# Mutational analysis of a minibinder against a bacterial AFP-like domain-containing protein

Target, a bacterial AFP-like domain-containing protein: MTEIQSALDILLSDKLSRSNIWILHCNSEYPTPLEDVNLRAMLSIKEMLNIRVGYSDHTLGIDVSVAAVAMGASIIEKHFTLDKTFDGPDHSASLSVNELELLVKKIREMEIILGSSEKHITKSEEGNKIAARKSIVAKKNIKKGDILTEDLLTVKRPLDGVCASNWDNYIGIKASRNYKKNELIDKL

Starting minibinder, 63 residues: MDLLFARIIIRDDEPGPRIVPASAPLPSSSSSSSMVRYRYRGRTITRYKIGDLVIFVEEDDDD

Predicted complex (target, then binder):
Amino acid sequence: MTEIQSALDILLSDKLSRSNIWILHCNSEYPTPLEDVNLRAMLSIKEMLNIRVGYSDHTLGIDVSVAAVAMGASIIEKHFTLDKTFDGPDHSASLSVNELELLVKKIREMEIILGSSEKHITKSEEGNKIAARKSIVAKKNIKKGDILTEDLLTVKRPLDGVCASNWDNYIGIKASRNYKKNELIDKL
Amino acid sequence: MDLLFARIIIRDDEPGPRIVPASAPLPSSSSSSSMVRYRYRGRTITRYKIGDLVIFVEEDDDD
């Protein structure tokens, strides 16, 4: 950590800004065993130095890179080859073109999944809100002219009539007609 | 065929990966830290490898 901080201080004193720099967690071993990955070290660098971080991925496959993105990596570095059978041990451990395409796809999907951190109603929650909604119905038989009170009204699924969210608007008014138990209350 | 790096920047305006050779030669000194400098679309990128860290420095041509 002290060595990393010293390197960053030197770079910043050389007229560079933080927006010019990424620091990537990496493992020297190629391929890297999963037990040596330690993606939390990337978070430690980010937290201590307040700098953009990434992961330079020497593991087999794409899973660790996708996990790093989910944990806050802003850059991924990965070896790839046009043919895994080319001479040299590094080609067989590198991504193929097809695997690289899949990695990029997974990362771009992960960006969508991660969102903006702002809490708001999603499109799927809007659908669930509609499906969970209840109608105002007669709790018991109601005669025309009766004052609609909490004793005479209740709510039931599905939303076929006046939405239960309008409850306060219907309490205290006179029934415009007779209602049987469980009948939908007419919209005003 | 040589090995390549793919670099994928999160929330970048460019959806595809940046592709560079994995071993660009920097001749001369046997003395030290691994450093590779190269050009990418009007930018100068310097990659330092220091133990279990990689540091990227990206500088625009237009200063």

The site centred on two target strands, around W22–L24 and I75–F80, flanked by helices and loops. In the starting model, the binder's first and fifth strands paired with them through backbone hydrogen bonds. The side chains presented by the target were largely hydrophobic, with the acidic E77 among them.

All structures and effects reported here come from a structural model and remain unverified predictions. Each step mutated the working design, the best binder found up to that point, and was compared with it.

## The paired strands and their adjoining loops

In the first step, L53F was predicted to be beneficial, and it entered the working design. On the binder's fifth strand, leucine had packed against target I4, whereas phenylalanine reached both I4 and I45. The larger ring probably covered more of this hydrophobic patch.

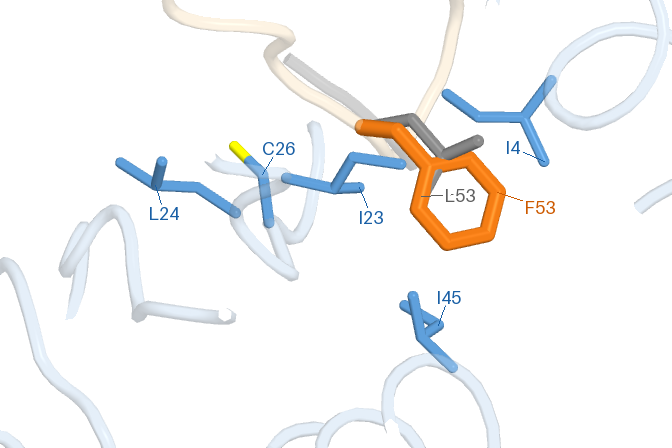
L53F beside target I4, I23, L24 and I45, with the old side chain in gray, the new one in orange and target residues in blue. Only one of the repeated predictions is pictured each time, with dashes for its possible hydrogen bonds; only those that persist from model to model count as bonds in the text.

I9V+P25H was predicted to be neutral and was not retained. On the binder's first strand, the shorter valine kept the packing against target I75, lost that against E77, and made a backbone hydrogen bond to R108. Neither residue at loop position 25 touched the target consistently.

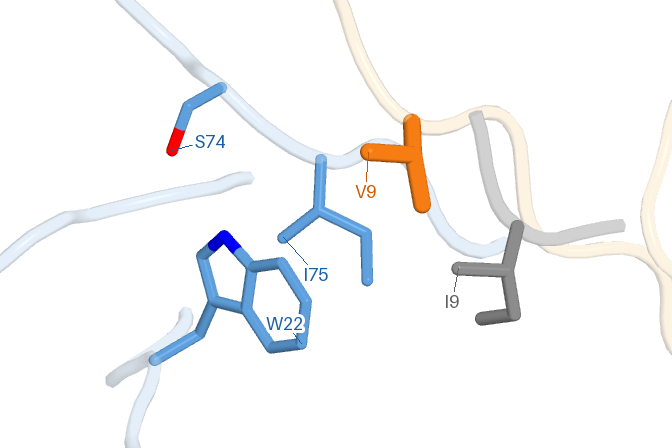
I9V near target W22, S74 and I75, with the old binder laid onto the new pose.

D2E+E58N proved far inferior by the score. Binder D2 had made no steady contact, while the backbone of E58, on the fifth strand, had hydrogen-bonded to target N20. The model could not place the mutant with confidence, so contacts offered no explanation and neither mutation could be singled out.

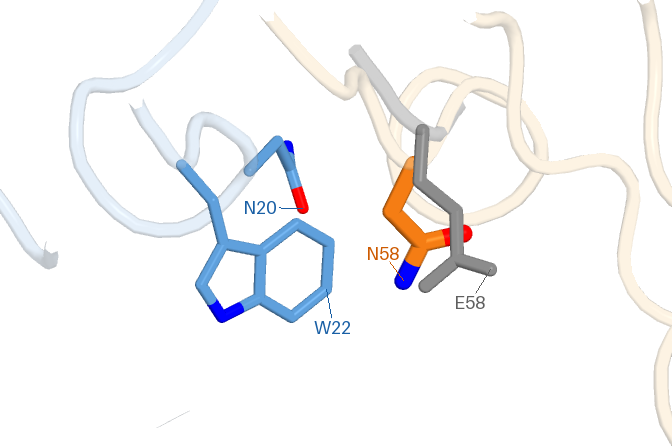
E58N with target N20 and W22.

The next step, I10W+D13F, was predicted to be deleterious. Binder I10 had by now settled against target L103, V104 and I107, its backbone paired with I76. Tryptophan lay instead against V69, S74 and E111, where I10 had sat in the starting model, and binder E14 and P15 lost their bonds to target R108. The indole may have been too bulky for the isoleucine's place, although an effect of loop position 13, which made no steady contact, could not be excluded.

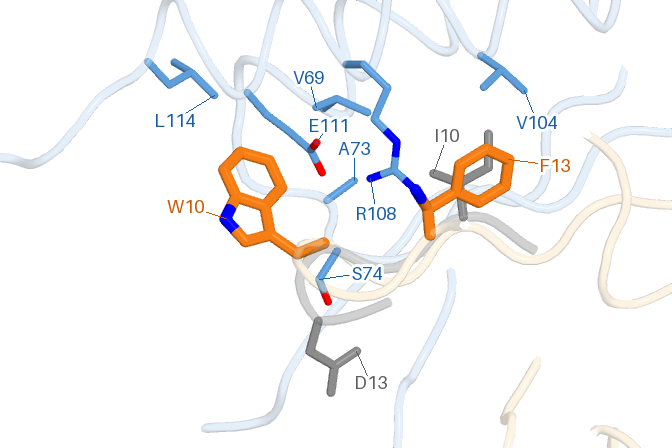
I10W+D13F near target V69, S74, V104, R108 and E111, with the old binder laid onto the new pose.

D12S+F56Y was superior by the score, and both mutations were carried forward. Serine preserved the binder loop's backbone pairing and packing with target S74. On the fifth strand, tyrosine stayed paired with target W22, packed against L24, I75 and E77, and added a hydrogen bond to E77. A hydroxyl suits a carboxylate bordering a hydrophobic surface, but this step alone could not apportion the gain.

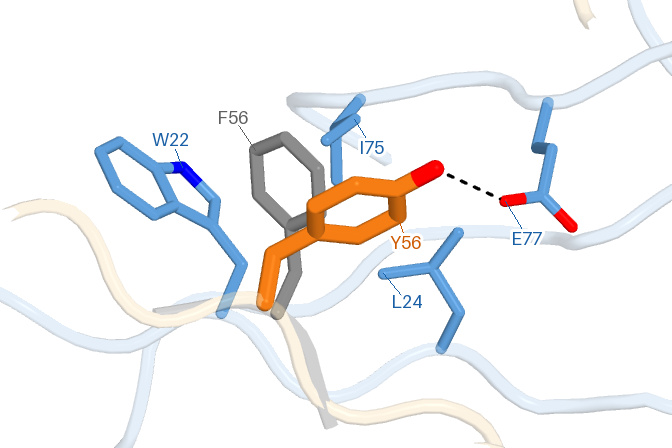
F56Y among target W22, L24, I75 and E77.

For D52V+F53H, the prediction was deleterious. Binder D52, in the loop before the fifth strand, had paired its backbone with target C26, whereas valine only grazed C26 and S28. F53 had been resting on target E3, I4 and A7, and the smaller, more polar histidine kept only I4. Either loss could have been responsible.

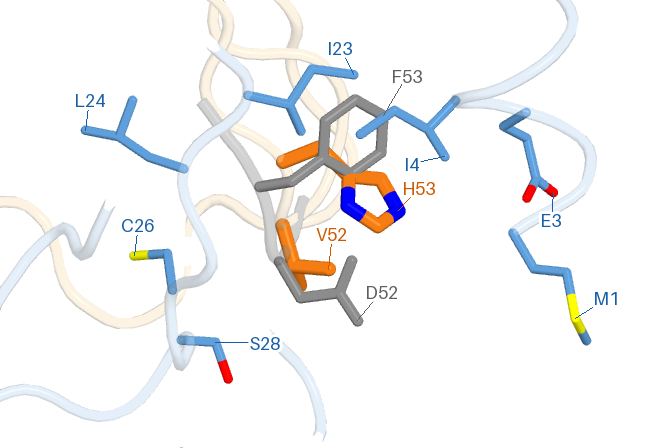
D52V+F53H near target E3, I4, C26 and S28.

E14D+E59P was inferior by the score. Aspartate retained the binder loop's backbone bond to target R108. At the end of the fifth strand, E59 had packed against target L16, while proline merely brushed N20. Proline restricts the backbone and may have disturbed the strand, though its effect was not isolated.

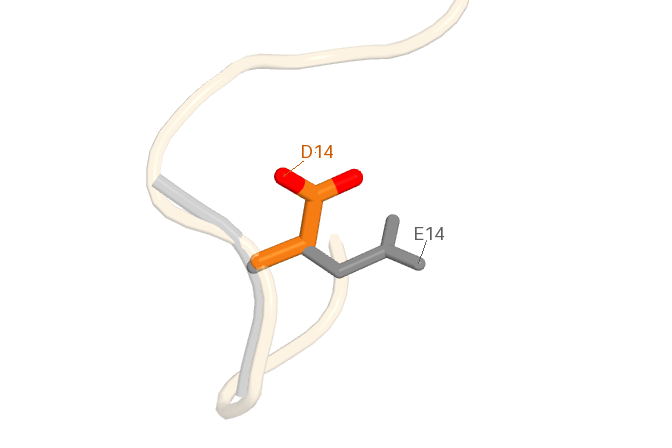
E14D, with no target residue close enough to be drawn.

## The N-terminal loop and the edges of the site

F5G was predicted to be neutral, leaving the working design unchanged. In the binder's N-terminal loop, phenylalanine had packed against target D90 and H91, whereas glycine made only marginal contact with F80. The ring evidently contributed little net benefit.

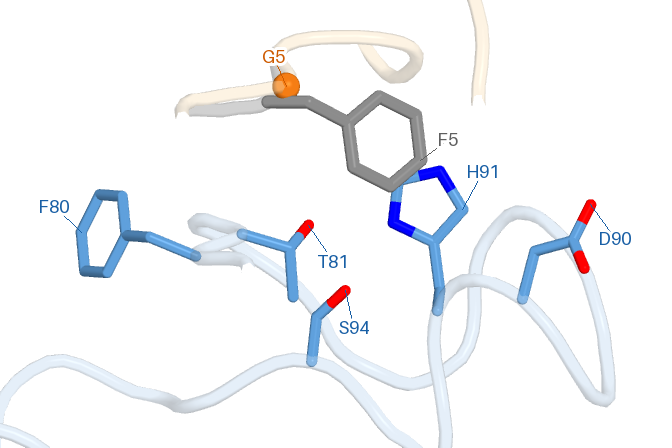
F5G near target F80, D90 and H91.

Y48I left the score essentially level and was not kept. Tyrosine on the binder's fourth strand had packed against target L11, and isoleucine found no steady partner. This contact seemed dispensable, or was offset by new hydrogen bonds from binder D52 to target S28.

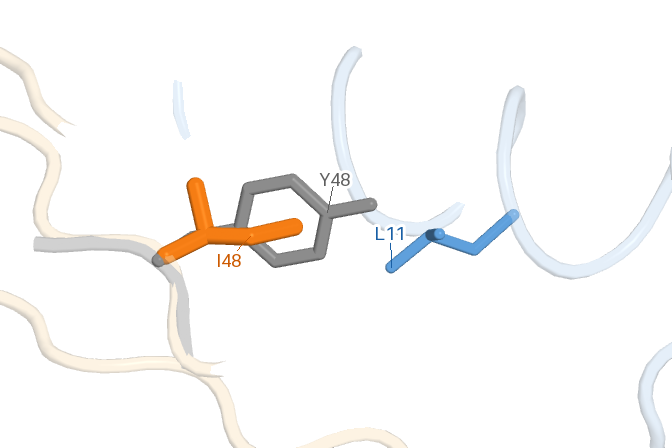
Y48I beside target L11.

F5I+R18I was predicted to be beneficial and became the working design. Isoleucine at binder position 5 packed against target H79 as well as D90 and H91, suggesting that a branched aliphatic chain fitted better than a ring. Position 18, on the second strand, had no steady target contact in either form, but it could have acted through the binder's fold.

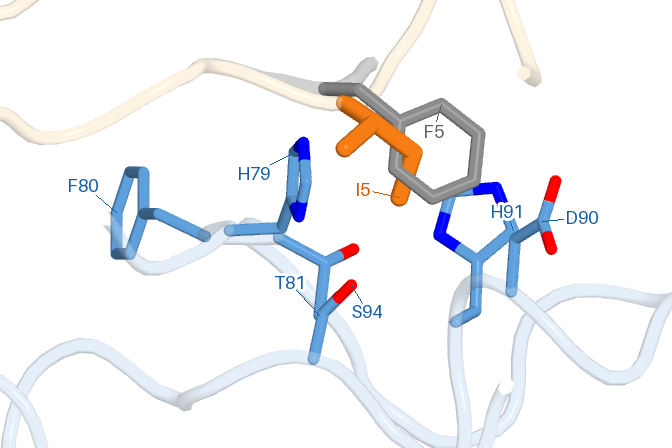
F5I among target H79, F80, D90 and H91.

E14D+Y56F was predicted to be strongly deleterious. Binder position 14 again kept its backbone bond to target R108. Phenylalanine still packed against target W22, L24 and I75, but lost both the packing and the hydrogen bond with E77. This was the clearest local change, although the aspartate may have added to the penalty.

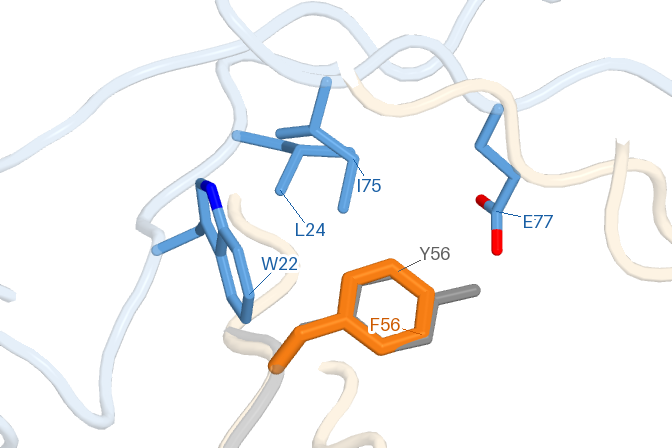
Y56F with target W22, L24, I75 and E77.

By the score, I5K+E14F was inferior. Lysine formed a salt bridge with target D90 and still touched H91, but gave up H79. Phenylalanine preserved the backbone bond to target R108. The new charge pair therefore did not suffice to improve the design, and the cost may have lain in either mutation.

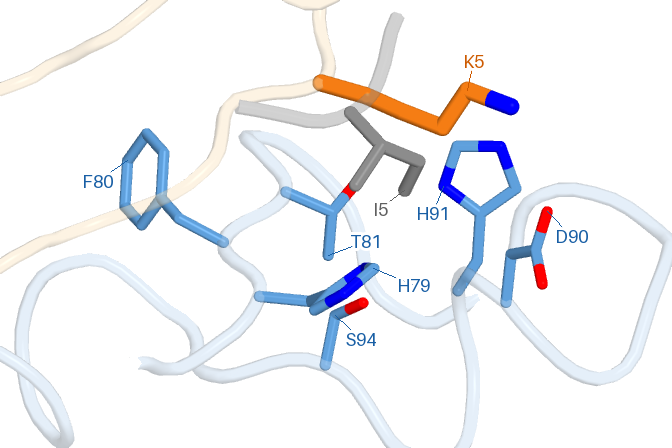
I5K near target H79, D90 and H91.

The prediction for I50R was neutral, and it was set aside. Isoleucine on the binder's fourth strand had touched target E3. Despite its complementary charge, arginine made no steady contact, which suggested that this position mattered little to the interface.

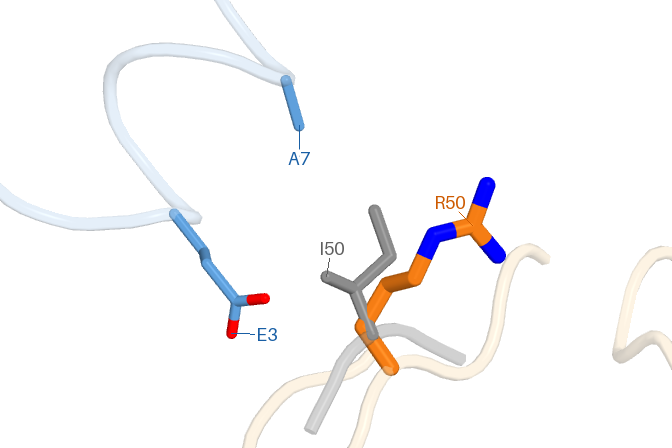
I50R beside target E3 and A7.

## The surroundings of target E77

D2E+Y56R was far inferior by the score. Binder D2 had come to hydrogen-bond and pack with target H91, and the longer glutamate did neither. Arginine remained against target W22 and I75 but lost L24 and E77, forming no salt bridge with the latter. A flexible, charged chain was probably a poor substitute for the ring, though both mutations removed contacts.

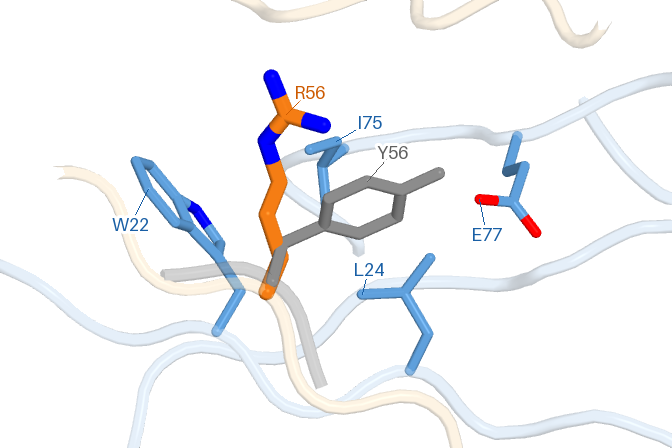
Y56R among target W22, L24, I75 and E77.

Y56F, introduced alone, was predicted to be deleterious. The binder's ring still packed against target W22, L24, I75 and E77, and the backbone pairing survived, but the hydrogen bond to E77 was gone. This step isolated the tyrosine hydroxyl and supported its role in the earlier gain. The penalty was smaller than with E14D+Y56F, hinting that E14D carried a cost of its own.

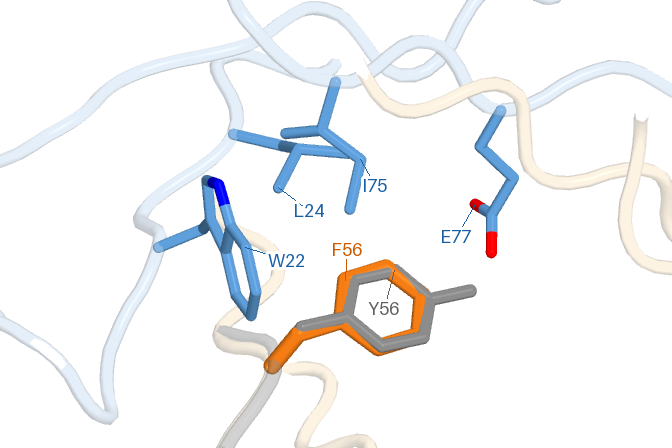
The single mutation Y56F, with target W22, L24, I75 and E77.

R47L was predicted to be strongly deleterious. From the binder's fourth strand, arginine had formed a salt bridge with target E77, which leucine scarcely reached. Binder I8, I9 and P15 also lost contacts with target K78, I75 and R108, respectively. The charge pair probably both compensated the carboxylate and helped to position the binder.

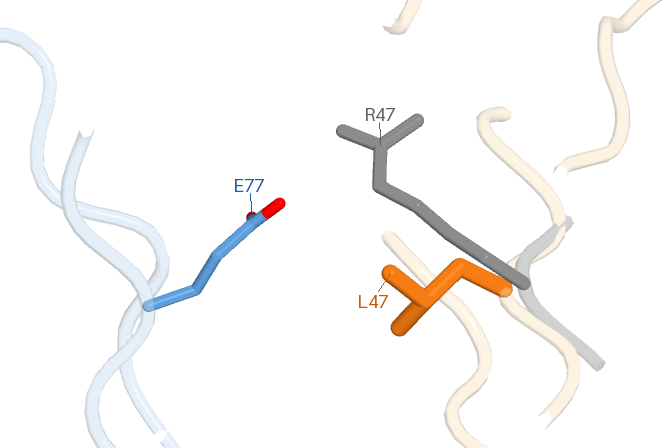
R47L beside target E77.

R7L was inferior by the score. On the binder's first strand, leucine kept the packing against target E77 but could not reproduce the arginine's salt bridge. Hydrophobic contact alone appeared insufficient here, although the penalty was milder than at position 47.

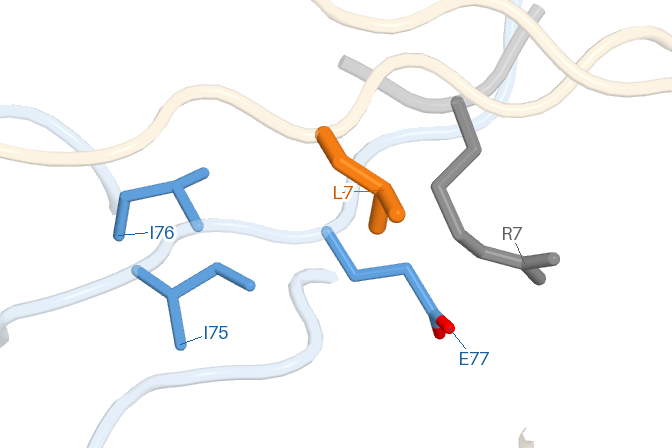
R7L near target I75, I76 and E77, with the old binder laid onto the new pose.

## The resulting design and the requirements of the site

The best design overall carried F5I+D12S+R18I+L53F+F56Y. It was far superior to the start by the score, and its interface was predicted with confidence.

Final sequence: MDLLIARIIIRSDEPGPIIVPASAPLPSSSSSSSMVRYRYRGRTITRYKIGDFVIYVEEDDDD

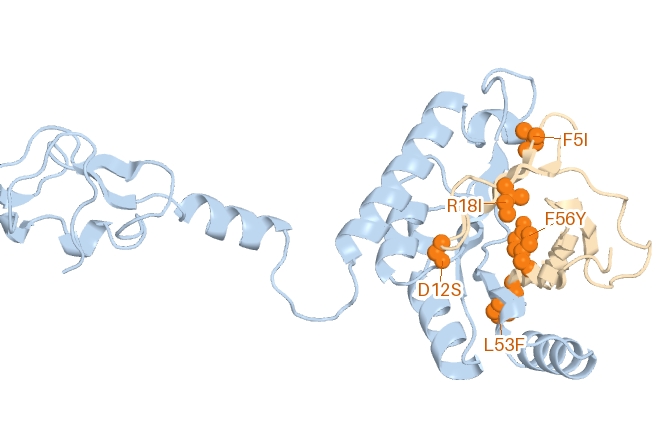
The final complex, with the target in pale blue, the binder in pale orange and the side chains that differ from the start as orange spheres.

The predictions favored a binder that paired its first and fifth strands with the target's and surrounded target E77 with polar partners. Single mutations supported arginine at binder positions 47 and 7 for salt bridges, and tyrosine at 56 for a hydrogen bond combined with packing on target W22, L24 and I75.

Around this centre, the model favored phenylalanine at binder position 53, against target I4 and I45. On the weaker evidence of paired mutations, it also preferred isoleucine at 10, against target L103, V104 and I107, and at 5, beside target H79, D90 and H91. Binder positions 9, 25, 48 and 50 tolerated the substitutions tried.

Above all, the predictions argued against removing any polar partner of target E77. They also cautioned against great bulk at binder position 10, a polar ring at 53, proline at 59, and changes to D2, E14, D52 or E58, although each of these was tested only alongside another mutation.